Researcher: The target is a DUF192 domain-containing protein from Chengkuizengella: MRVINQGNDVVIAKQVRSAHTFFSRLKGLMFKKHFFHDDALHITPCSQIHTYFMKFPIDVVYLNVDFKVVGIEQNLSPWKLGKKFKHVKSVIELPPGSVKKTGLNTGDTIYFKKN

The starting antibody Fv is: VH: EVKLHQSGAELVNPGASVKISCKAPGYTNTNYYFEWVKQRPGHGLEWIGEILFVDGDTNYNEKFKDKATFTADTSSNTAYMQLSSLTSDDSAVYYCAKGAFRYWGQGTTVTVSS VL: DIELTQSPSSMYASLGERVTITCKASQDVYKGLNWFQQKPGKSPKTLIYHSDKLLDGVPSRFSGSGSGQDYSLIISSLEFEDMGIYYCLQNFEVPETFGGGTKLELK

Predicted starting complex, target first:
Amino acid sequence: MRVINQGNDVVIAKQVRSAHTFFSRLKGLMFKKHFFHDDALHITPCSQIHTYFMKFPIDVVYLNVDFKVVGIEQNLSPWKLGKKFKHVKSVIELPPGSVKKTGLNTGDTIYFKKN
Amino acid sequence: EVKLHQSGAELVNPGASVKISCKAPGYTNTNYYFEWVKQRPGHGLEWIGEILFVDGDTNYNEKFKDKATFTADTSSNTAYMQLSSLTSDDSAVYYCAKGAFRYWGQGTTVTVSS
Amino acid sequence: DIELTQSPSSMYASLGERVTITCKASQDVYKGLNWFQQKPGKSPKTLIYHSDKLLDGVPSRFSGSGSGQDYSLIISSLEFEDMGIYYCLQNFEVPETFGGGTKLELK
Repeated sequence: MRVINQGNDVVIAKQVRSAHTFFSRLKGLMFKKHFFHDDALHITPCSQIHTYFMKFPIDVVYLNVDFKVVGIEQNLSPWKLGKKFKHVKSVIELPPGSVKKTGLNTGDTIYFKKN
Repeated sequence: EVKLHQSGAELVNPGASVKISCKAPGYTNTNYYFEWVKQRPGHGLEWIGEILFVDGDTNYNEKFKDKATFTADTSSNTAYMQLSSLTSDDSAVYYCAKGAFRYWGQGTTVTVSS
Repeated sequence: DIELTQSPSSMYASLGERVTITCKASQDVYKGLNWFQQKPGKSPKTLIYHSDKLLDGVPSRFSGSGSGQDYSLIISSLEFEDMGIYYCLQNFEVPETFGGGTKLELK
């Protein structure tokens, strides 16, 4: 799956892996050393995340049911609990700097495209 | 209305190759795909494939995998499609598009002589 | 590959009529469905993206709807400049695929 900004068609991530089982959602990116090239993790369902046991910072994008961005945390350090935002149904975790590089903002809508 | 500029019409012999250019105006973000489309009279529109401008990564329609080759030159903001081993079935108008087809080129007519 | 079936393949309509064109996908495309207008001798022009989003500069008489496999383009009151061929495209899955087109002619 790709993740794309619906408003301007800028590619946010070329490859997104989903975490939707209880164990995969709990694990997330724990104990990994870094993202693979342009990879992302979509955690669904999810309303809040943590970075405990992570080895690198991440960008975090909080989505409602319509995939509208309702919150963003850039460069969230390891060993943190993410912020709570209203109406969050899923979360995308991205390499640090991805939000700035792609210009993604709160209020934007994203969509997925199958490769 | 048209934001993309394509190279001019081509009249070519069977078995030859042709290279069509598609230039986006000005500078641009490179995190987007250029799309390529074929239109023959009576056949509607066919998606040939796409190239991600930032890294040259491609997706081809399997139907065109052995016919079309995409390249991109970010320094000139130009994408290219080469069509090889031309036959009369390759006679068509070819379009490029950008931004999930929000912006279209004016089309390039390729005529393969019989 | 996802097949798109447009209906009708051609139609006649009078000025001021409400026109509906449909596009049925062979599987769910999750609103990755777009509508284009092509006039003779011209490039296609995007009208609707993501099933129901009107592209900036497109007249408000155009609208789109649908989800799953079933999508529609609606022209609320037909104008003379609306004559041409209308295509749907799914961009949810590679390879992207077009519908066969709907030719709209003045009655």

Modeller: All structures and outcomes here are computed predictions, not measurements.

Researcher: Numbering each chain sequentially, what happens with VL p.Asn91Val and p.Val94Tyr in CDR-L3?

Modeller: Asn91 grazes target Tyr111 and Lys113, while Val94 makes a backbone hydrogen bond with target Lys114 and rests against Asn115. The modelled interface deteriorates sharply, and no reliable pose emerges. Tyrosine may crowd the target's C-terminal end, but either substitution could be responsible.

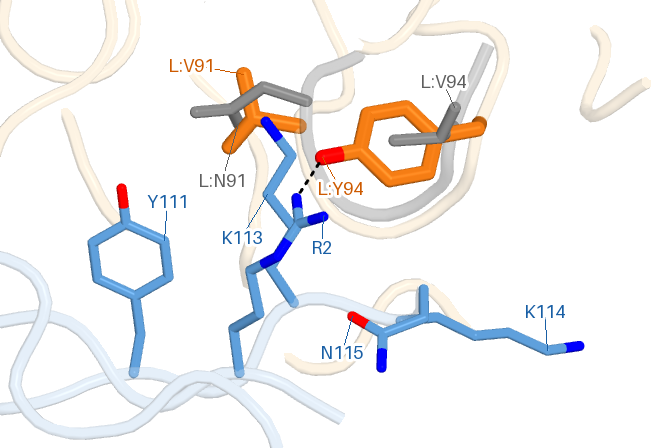
VL p.Asn91Val and p.Val94Tyr near target Tyr111, Lys113, Lys114 and Asn115, with old side chains gray, new ones orange and target residues blue. These views use one predicted model apiece and draw its polar contacts as dashes; only those that persist from model to model count as bonds in the text.

Researcher: What about VH p.Asp55Tyr in CDR-H2?

Modeller: Asp55 forms a salt bridge with target Lys14, close to the like-charged Asp38. Predicted affinity decreases steeply, leaving no trustworthy placement. The ring may be too bulky for this spot.

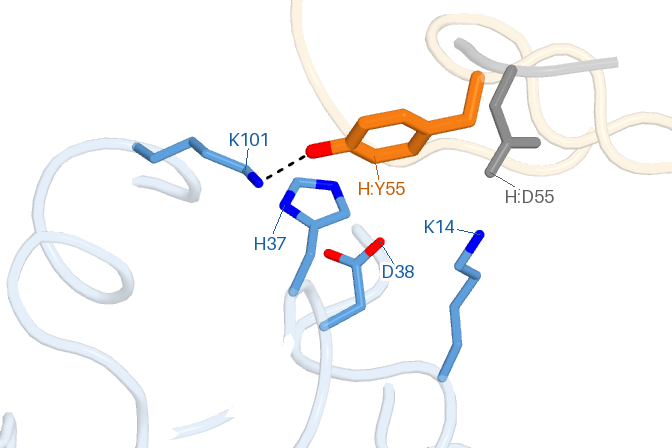
VH p.Asp55Tyr with target Lys14, His37, Asp38 and Lys101.

Researcher: And VH p.Asp57Trp, in the same loop?

Modeller: Asp57 also pairs with target Lys14. This mutant brings a large decrease in predicted affinity, and its pose is uncertain. Lost charge pairing and added bulk are both plausible causes.

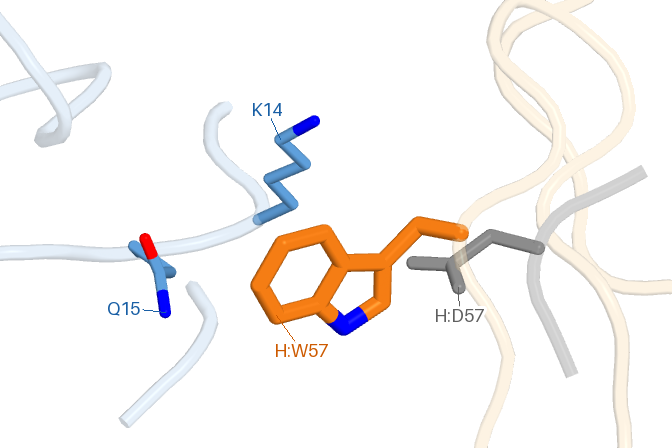
VH p.Asp57Trp with target Lys14 and Gln15.

Researcher: How does VH p.Asp55Arg fare?

Modeller: It replaces the aspartate that bridges to target Lys14 near Asp38. The modelled interface deteriorates severely, with no dependable pose. Arginine could in principle pair with Asp38, but a long, positive side chain probably fits poorly beside Lys14.

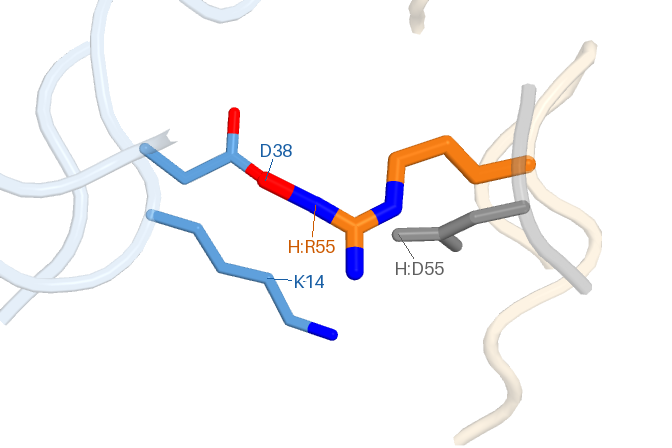
VH p.Asp55Arg with target Lys14 and Asp38.

Researcher: What comes of VH p.Leu52Asn with VL p.His50Thr?

Modeller: Leu52, in CDR-H2, lies against target Lys14. His50, in CDR-L2, touches and hydrogen-bonds to target Gln6. Predicted affinity decreases greatly, and the Fv has no convincing placement. Asparagine may cover the lysine's hydrocarbon stem poorly, or threonine may fall short of Gln6.

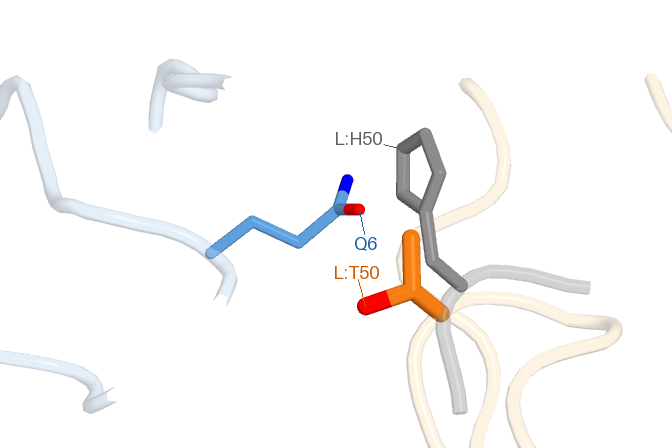
VL p.His50Thr with target Gln6.

Researcher: And VH p.Tyr33Ser with p.Ala100Thr?

Modeller: Tyr33, in CDR-H1, leans on target Arg2 and Val11, and Ala100, in CDR-H3, on target Asp9. The modelled interface deteriorates. Thr100 adds hydrogen bonds to Asp9, but Ser33 makes no lasting contact, and VL Phe92 loses target Met1. The new bonds may not make up for the missing ring.

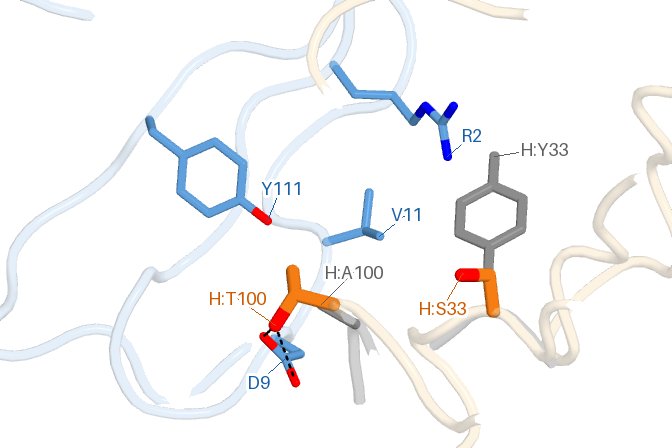
VH p.Tyr33Ser and p.Ala100Thr with target Arg2, Asp9, Val11 and Tyr111.

Researcher: Suppose VH p.Tyr33Gln is combined with p.Leu52His?

Modeller: Between them, the original residues cover target Arg2, Val11 and Lys14. A steep decrease in predicted affinity follows, without a credible pose. This patch may need nonpolar surface that the more polar pair cannot supply, though their effects are inseparable.

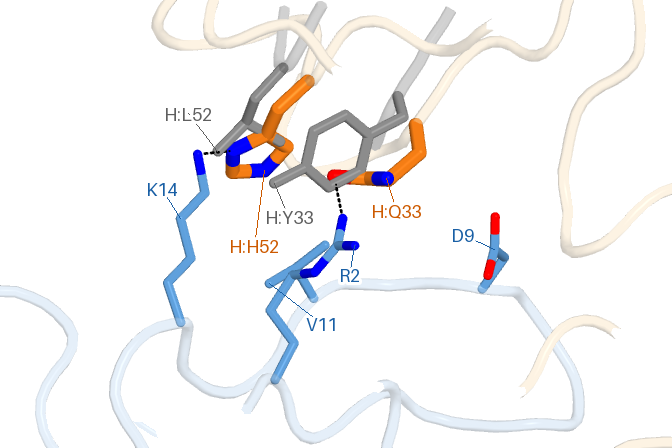
VH p.Tyr33Gln and p.Leu52His with target Arg2, Asp9, Val11 and Lys14.

Researcher: What do VL p.Tyr49Thr and p.Phe92Gln do?

Modeller: Framework Tyr49 only brushes target Gln6. Phe92, in CDR-L3, contacts target Met1 and Lys114 and bonds to the latter backbone to backbone. Predicted affinity is about unchanged, so the starting design remains the current lead. Gln92 keeps that bond and adds one to the backbone of target Phe112. This may offset the lost packing and the loss of the hydrogen bond from VL His50 to Gln6. Thr49 makes no stable contact.

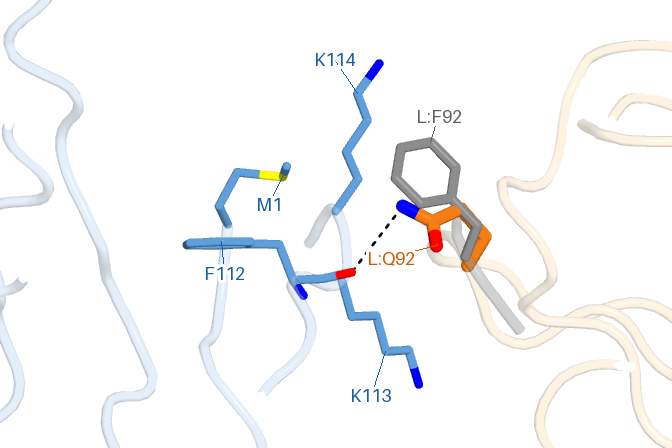
VL p.Phe92Gln with target Met1, Phe112, Lys113 and Lys114.

Researcher: How about VH p.Asn59Asp in CDR-H2?

Modeller: Asn59 just reaches target Arg2. Predicted affinity decreases, even though Asp59 forms a salt bridge with that arginine. The contacts do not explain the result.

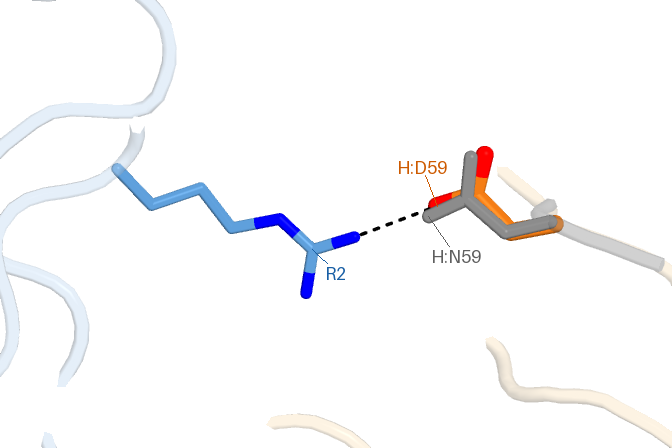
VH p.Asn59Asp with target Arg2.

Researcher: And VH p.Leu52Phe with p.Val54Ala?

Modeller: Leu52 rests on target Lys14, while Val54 has no persistent contact. The modelled interface improves, and this mutant becomes the current lead. Phe52 spans target Val11 and Lys14, and VH Asn31 gains another hydrogen bond to the Val11 backbone. The broader nonpolar face probably helps, although Ala54, still out of contact, could contribute indirectly.

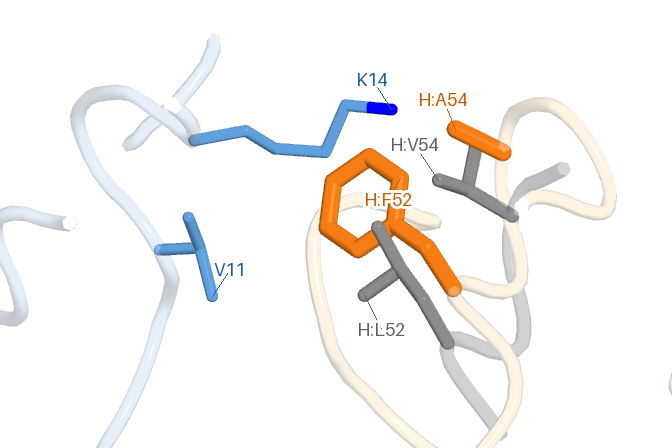
VH p.Leu52Phe and p.Val54Ala with target Val11 and Lys14.

Researcher: What happens with VH p.Glu50His and VL p.Val94Ile?

Modeller: Glu50, in CDR-H2, makes a salt bridge with target Arg2, and Val94 holds target Lys114 and Asn115. Against the current lead, predicted affinity decreases sharply, and no pose is reliable. Histidine gives up the negative charge and isoleucine adds bulk, and either could be the cause.

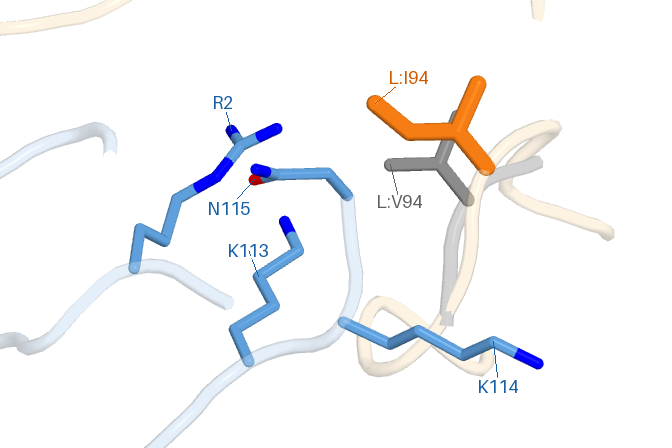
VL p.Val94Ile with target Arg2, Lys113, Lys114 and Asn115.

Researcher: How does VH p.Asp55Glu compare?

Modeller: In the current lead, Asp55 pairs with target Lys14. The modelled interface deteriorates. Glu55 keeps the salt bridge but sits near the negative target Asp38. VH Asn31 loses its added bond to target Val11, and VH Arg102 its packing against target Asp9. The extra length may bring repulsion and shift the fit.

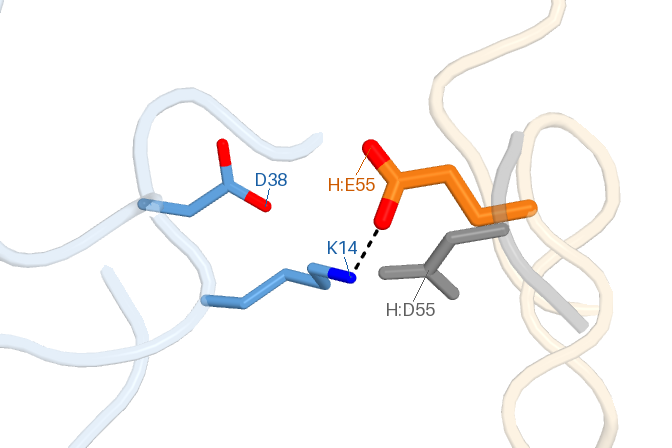
VH p.Asp55Glu with target Lys14 and Asp38.

Researcher: What about VL p.Val29Ile with p.Glu96Leu?

Modeller: Val29, in CDR-L1, makes no regular contact. Glu96, in CDR-L3, lies along target Lys113 and forms a salt bridge with it. The modelled interface holds roughly level, and the current lead stays. Ile29 remains out of contact and Leu96 only skims Lys113. However, VL Asn91 now hydrogen-bonds to that lysine, and VH Tyr32 meets target Asp9 and Val10, which may compensate.

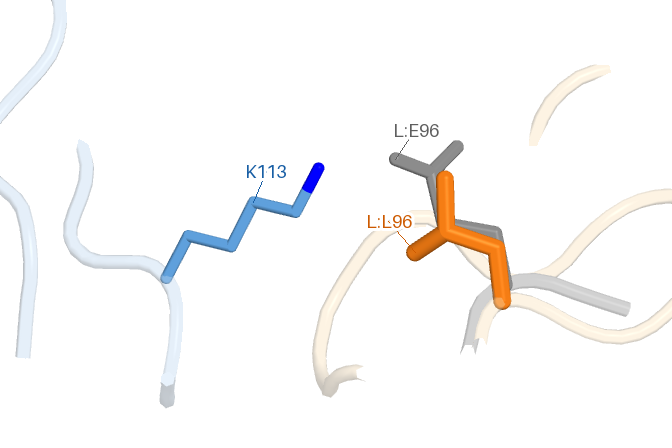
VL p.Glu96Leu with target Lys113.

Researcher: And VL p.Tyr49Trp with p.Phe92Val?

Modeller: Tyr49 grazes target Gln6, while Phe92 touches target Lys114 and bonds to its backbone. Predicted affinity decreases. Trp49 covers target Gln6 and Tyr111, and VH Asn29 reaches target Val10, but Val92 retains only the backbone bond. VL His50 loses its hydrogen bond to Gln6, and VH Ala100 and Arg102 lose packing against target Asp9. These losses seem to outweigh the gains.

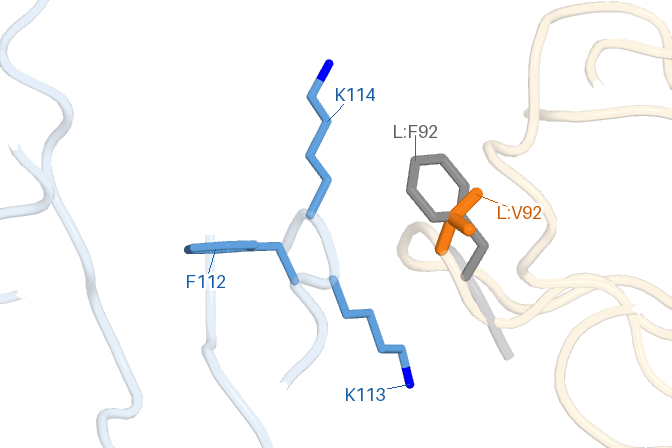
VL p.Phe92Val with target Phe112, Lys113 and Lys114.

Researcher: What does VL p.Glu96Asp do?

Modeller: Glu96 offers target Lys113 both packing and a salt bridge. Predicted affinity increases, making this mutant the current lead. Asp96 keeps just the salt bridge, and VH Asn29 gains contact with target Val10. The shorter acid may let the Fv settle more comfortably.

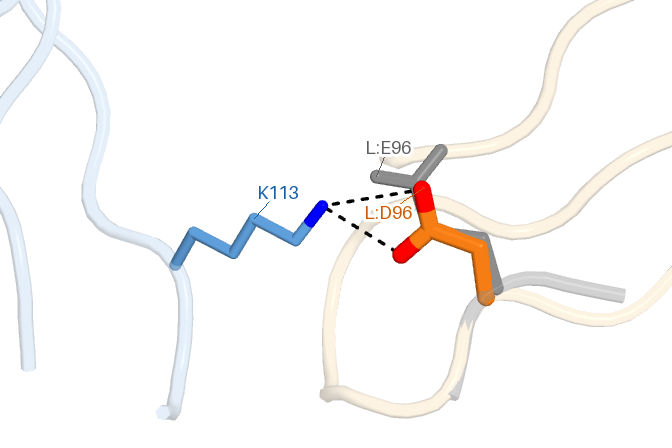
VL p.Glu96Asp with target Lys113.

Researcher: How do VH p.Ala100Gly and p.Arg102Lys fare in CDR-H3?

Modeller: Ala100 now only brushes target Asp9 and Tyr111. Arg102 bonds to the backbones of target Gln6 and Gly7, and lies against Asp9 in a salt bridge. The modelled interface improves, so both substitutions join the current lead. Lys102 keeps the Gln6 bond and the salt bridge, Gly100 stays marginal, and VL Tyr49 settles against Gln6. Less bulk may ease the approach to this target loop, but neither substitution can be credited alone.

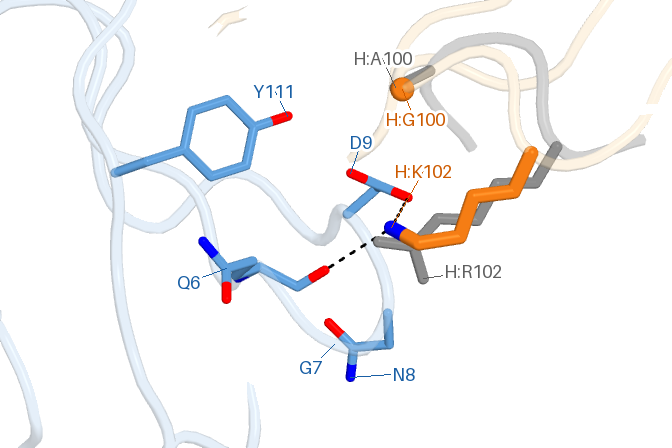
VH p.Ala100Gly and p.Arg102Lys with target Gln6, Gly7, Asn8, Asp9 and Tyr111.

Researcher: And VH p.Asp55Ser?

Modeller: Asp55 still pairs with target Lys14. Predicted affinity hardly moves, and the current lead keeps its aspartate. Ser55 hydrogen-bonds to Lys14, suggesting that a short polar side chain matters more here than the charge.

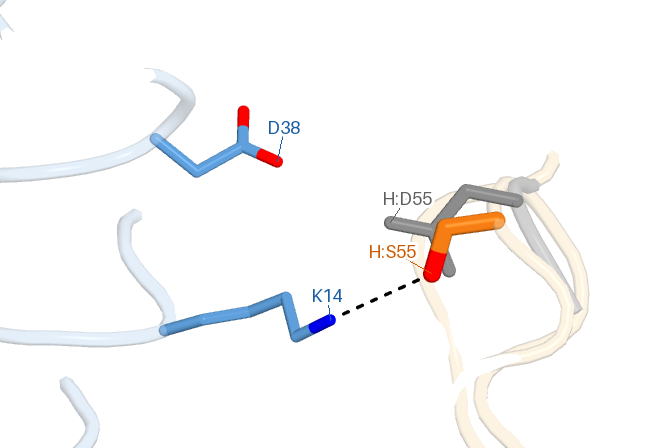
VH p.Asp55Ser with target Lys14 and Asp38.

Researcher: Which design is best overall?

Modeller: The one carrying VH p.Leu52Phe, p.Val54Ala, p.Ala100Gly and p.Arg102Lys with VL p.Glu96Asp. Its modelled interface is confidently placed and improves greatly on the start.

Its sequences are: VH: EVKLHQSGAELVNPGASVKISCKAPGYTNTNYYFEWVKQRPGHGLEWIGEIFFADGDTNYNEKFKDKATFTADTSSNTAYMQLSSLTSDDSAVYYCAKGGFKYWGQGTTVTVSS VL: DIELTQSPSSMYASLGERVTITCKASQDVYKGLNWFQQKPGKSPKTLIYHSDKLLDGVPSRFSGSGSGQDYSLIISSLEFEDMGIYYCLQNFEVPDTFGGGTKLELK

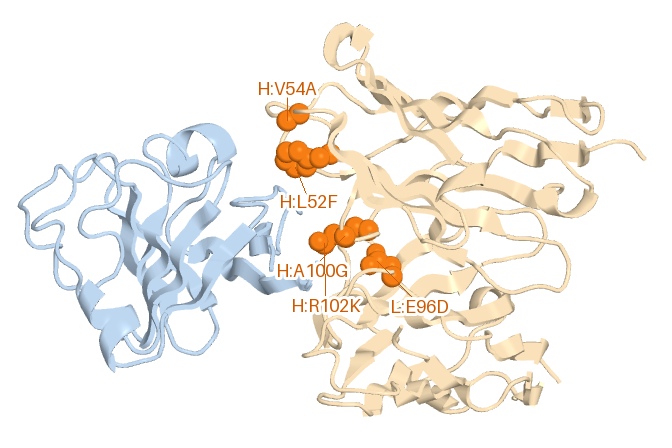
The whole final complex, with the target pale blue, the binder pale orange and side chains that differ from the start as orange spheres.

Researcher: What does this target want from a binder?

Modeller: The predictions favor acids facing its basic residues: VH Glu50 at Arg2, VH Asp55 and Asp57 at Lys14, and VL Asp96 at Lys113, beside VL Glu93 at Lys114. Serine can serve at VH 55, and the charge at VL 96 appears replaceable when other contacts compensate. Target Asp9 takes a positive partner, VH Lys102, with a small residue at VH 100.

Aromatic VH Tyr33 and Phe52 cover target Arg2, Val11 and Lys14, and VL His50 holds target Gln6. Backbone bonds join VH Asn31 to target Val11, and VL Phe92 and Val94 to target Lys114.

The predictions disfavor long or bulky residues at VH 55, tryptophan at VH 57 and aspartate at VH 59. On the weaker evidence of paired substitutions, they also argue against smaller or more polar residues at VH 33 and 52, and larger ones at VL 94.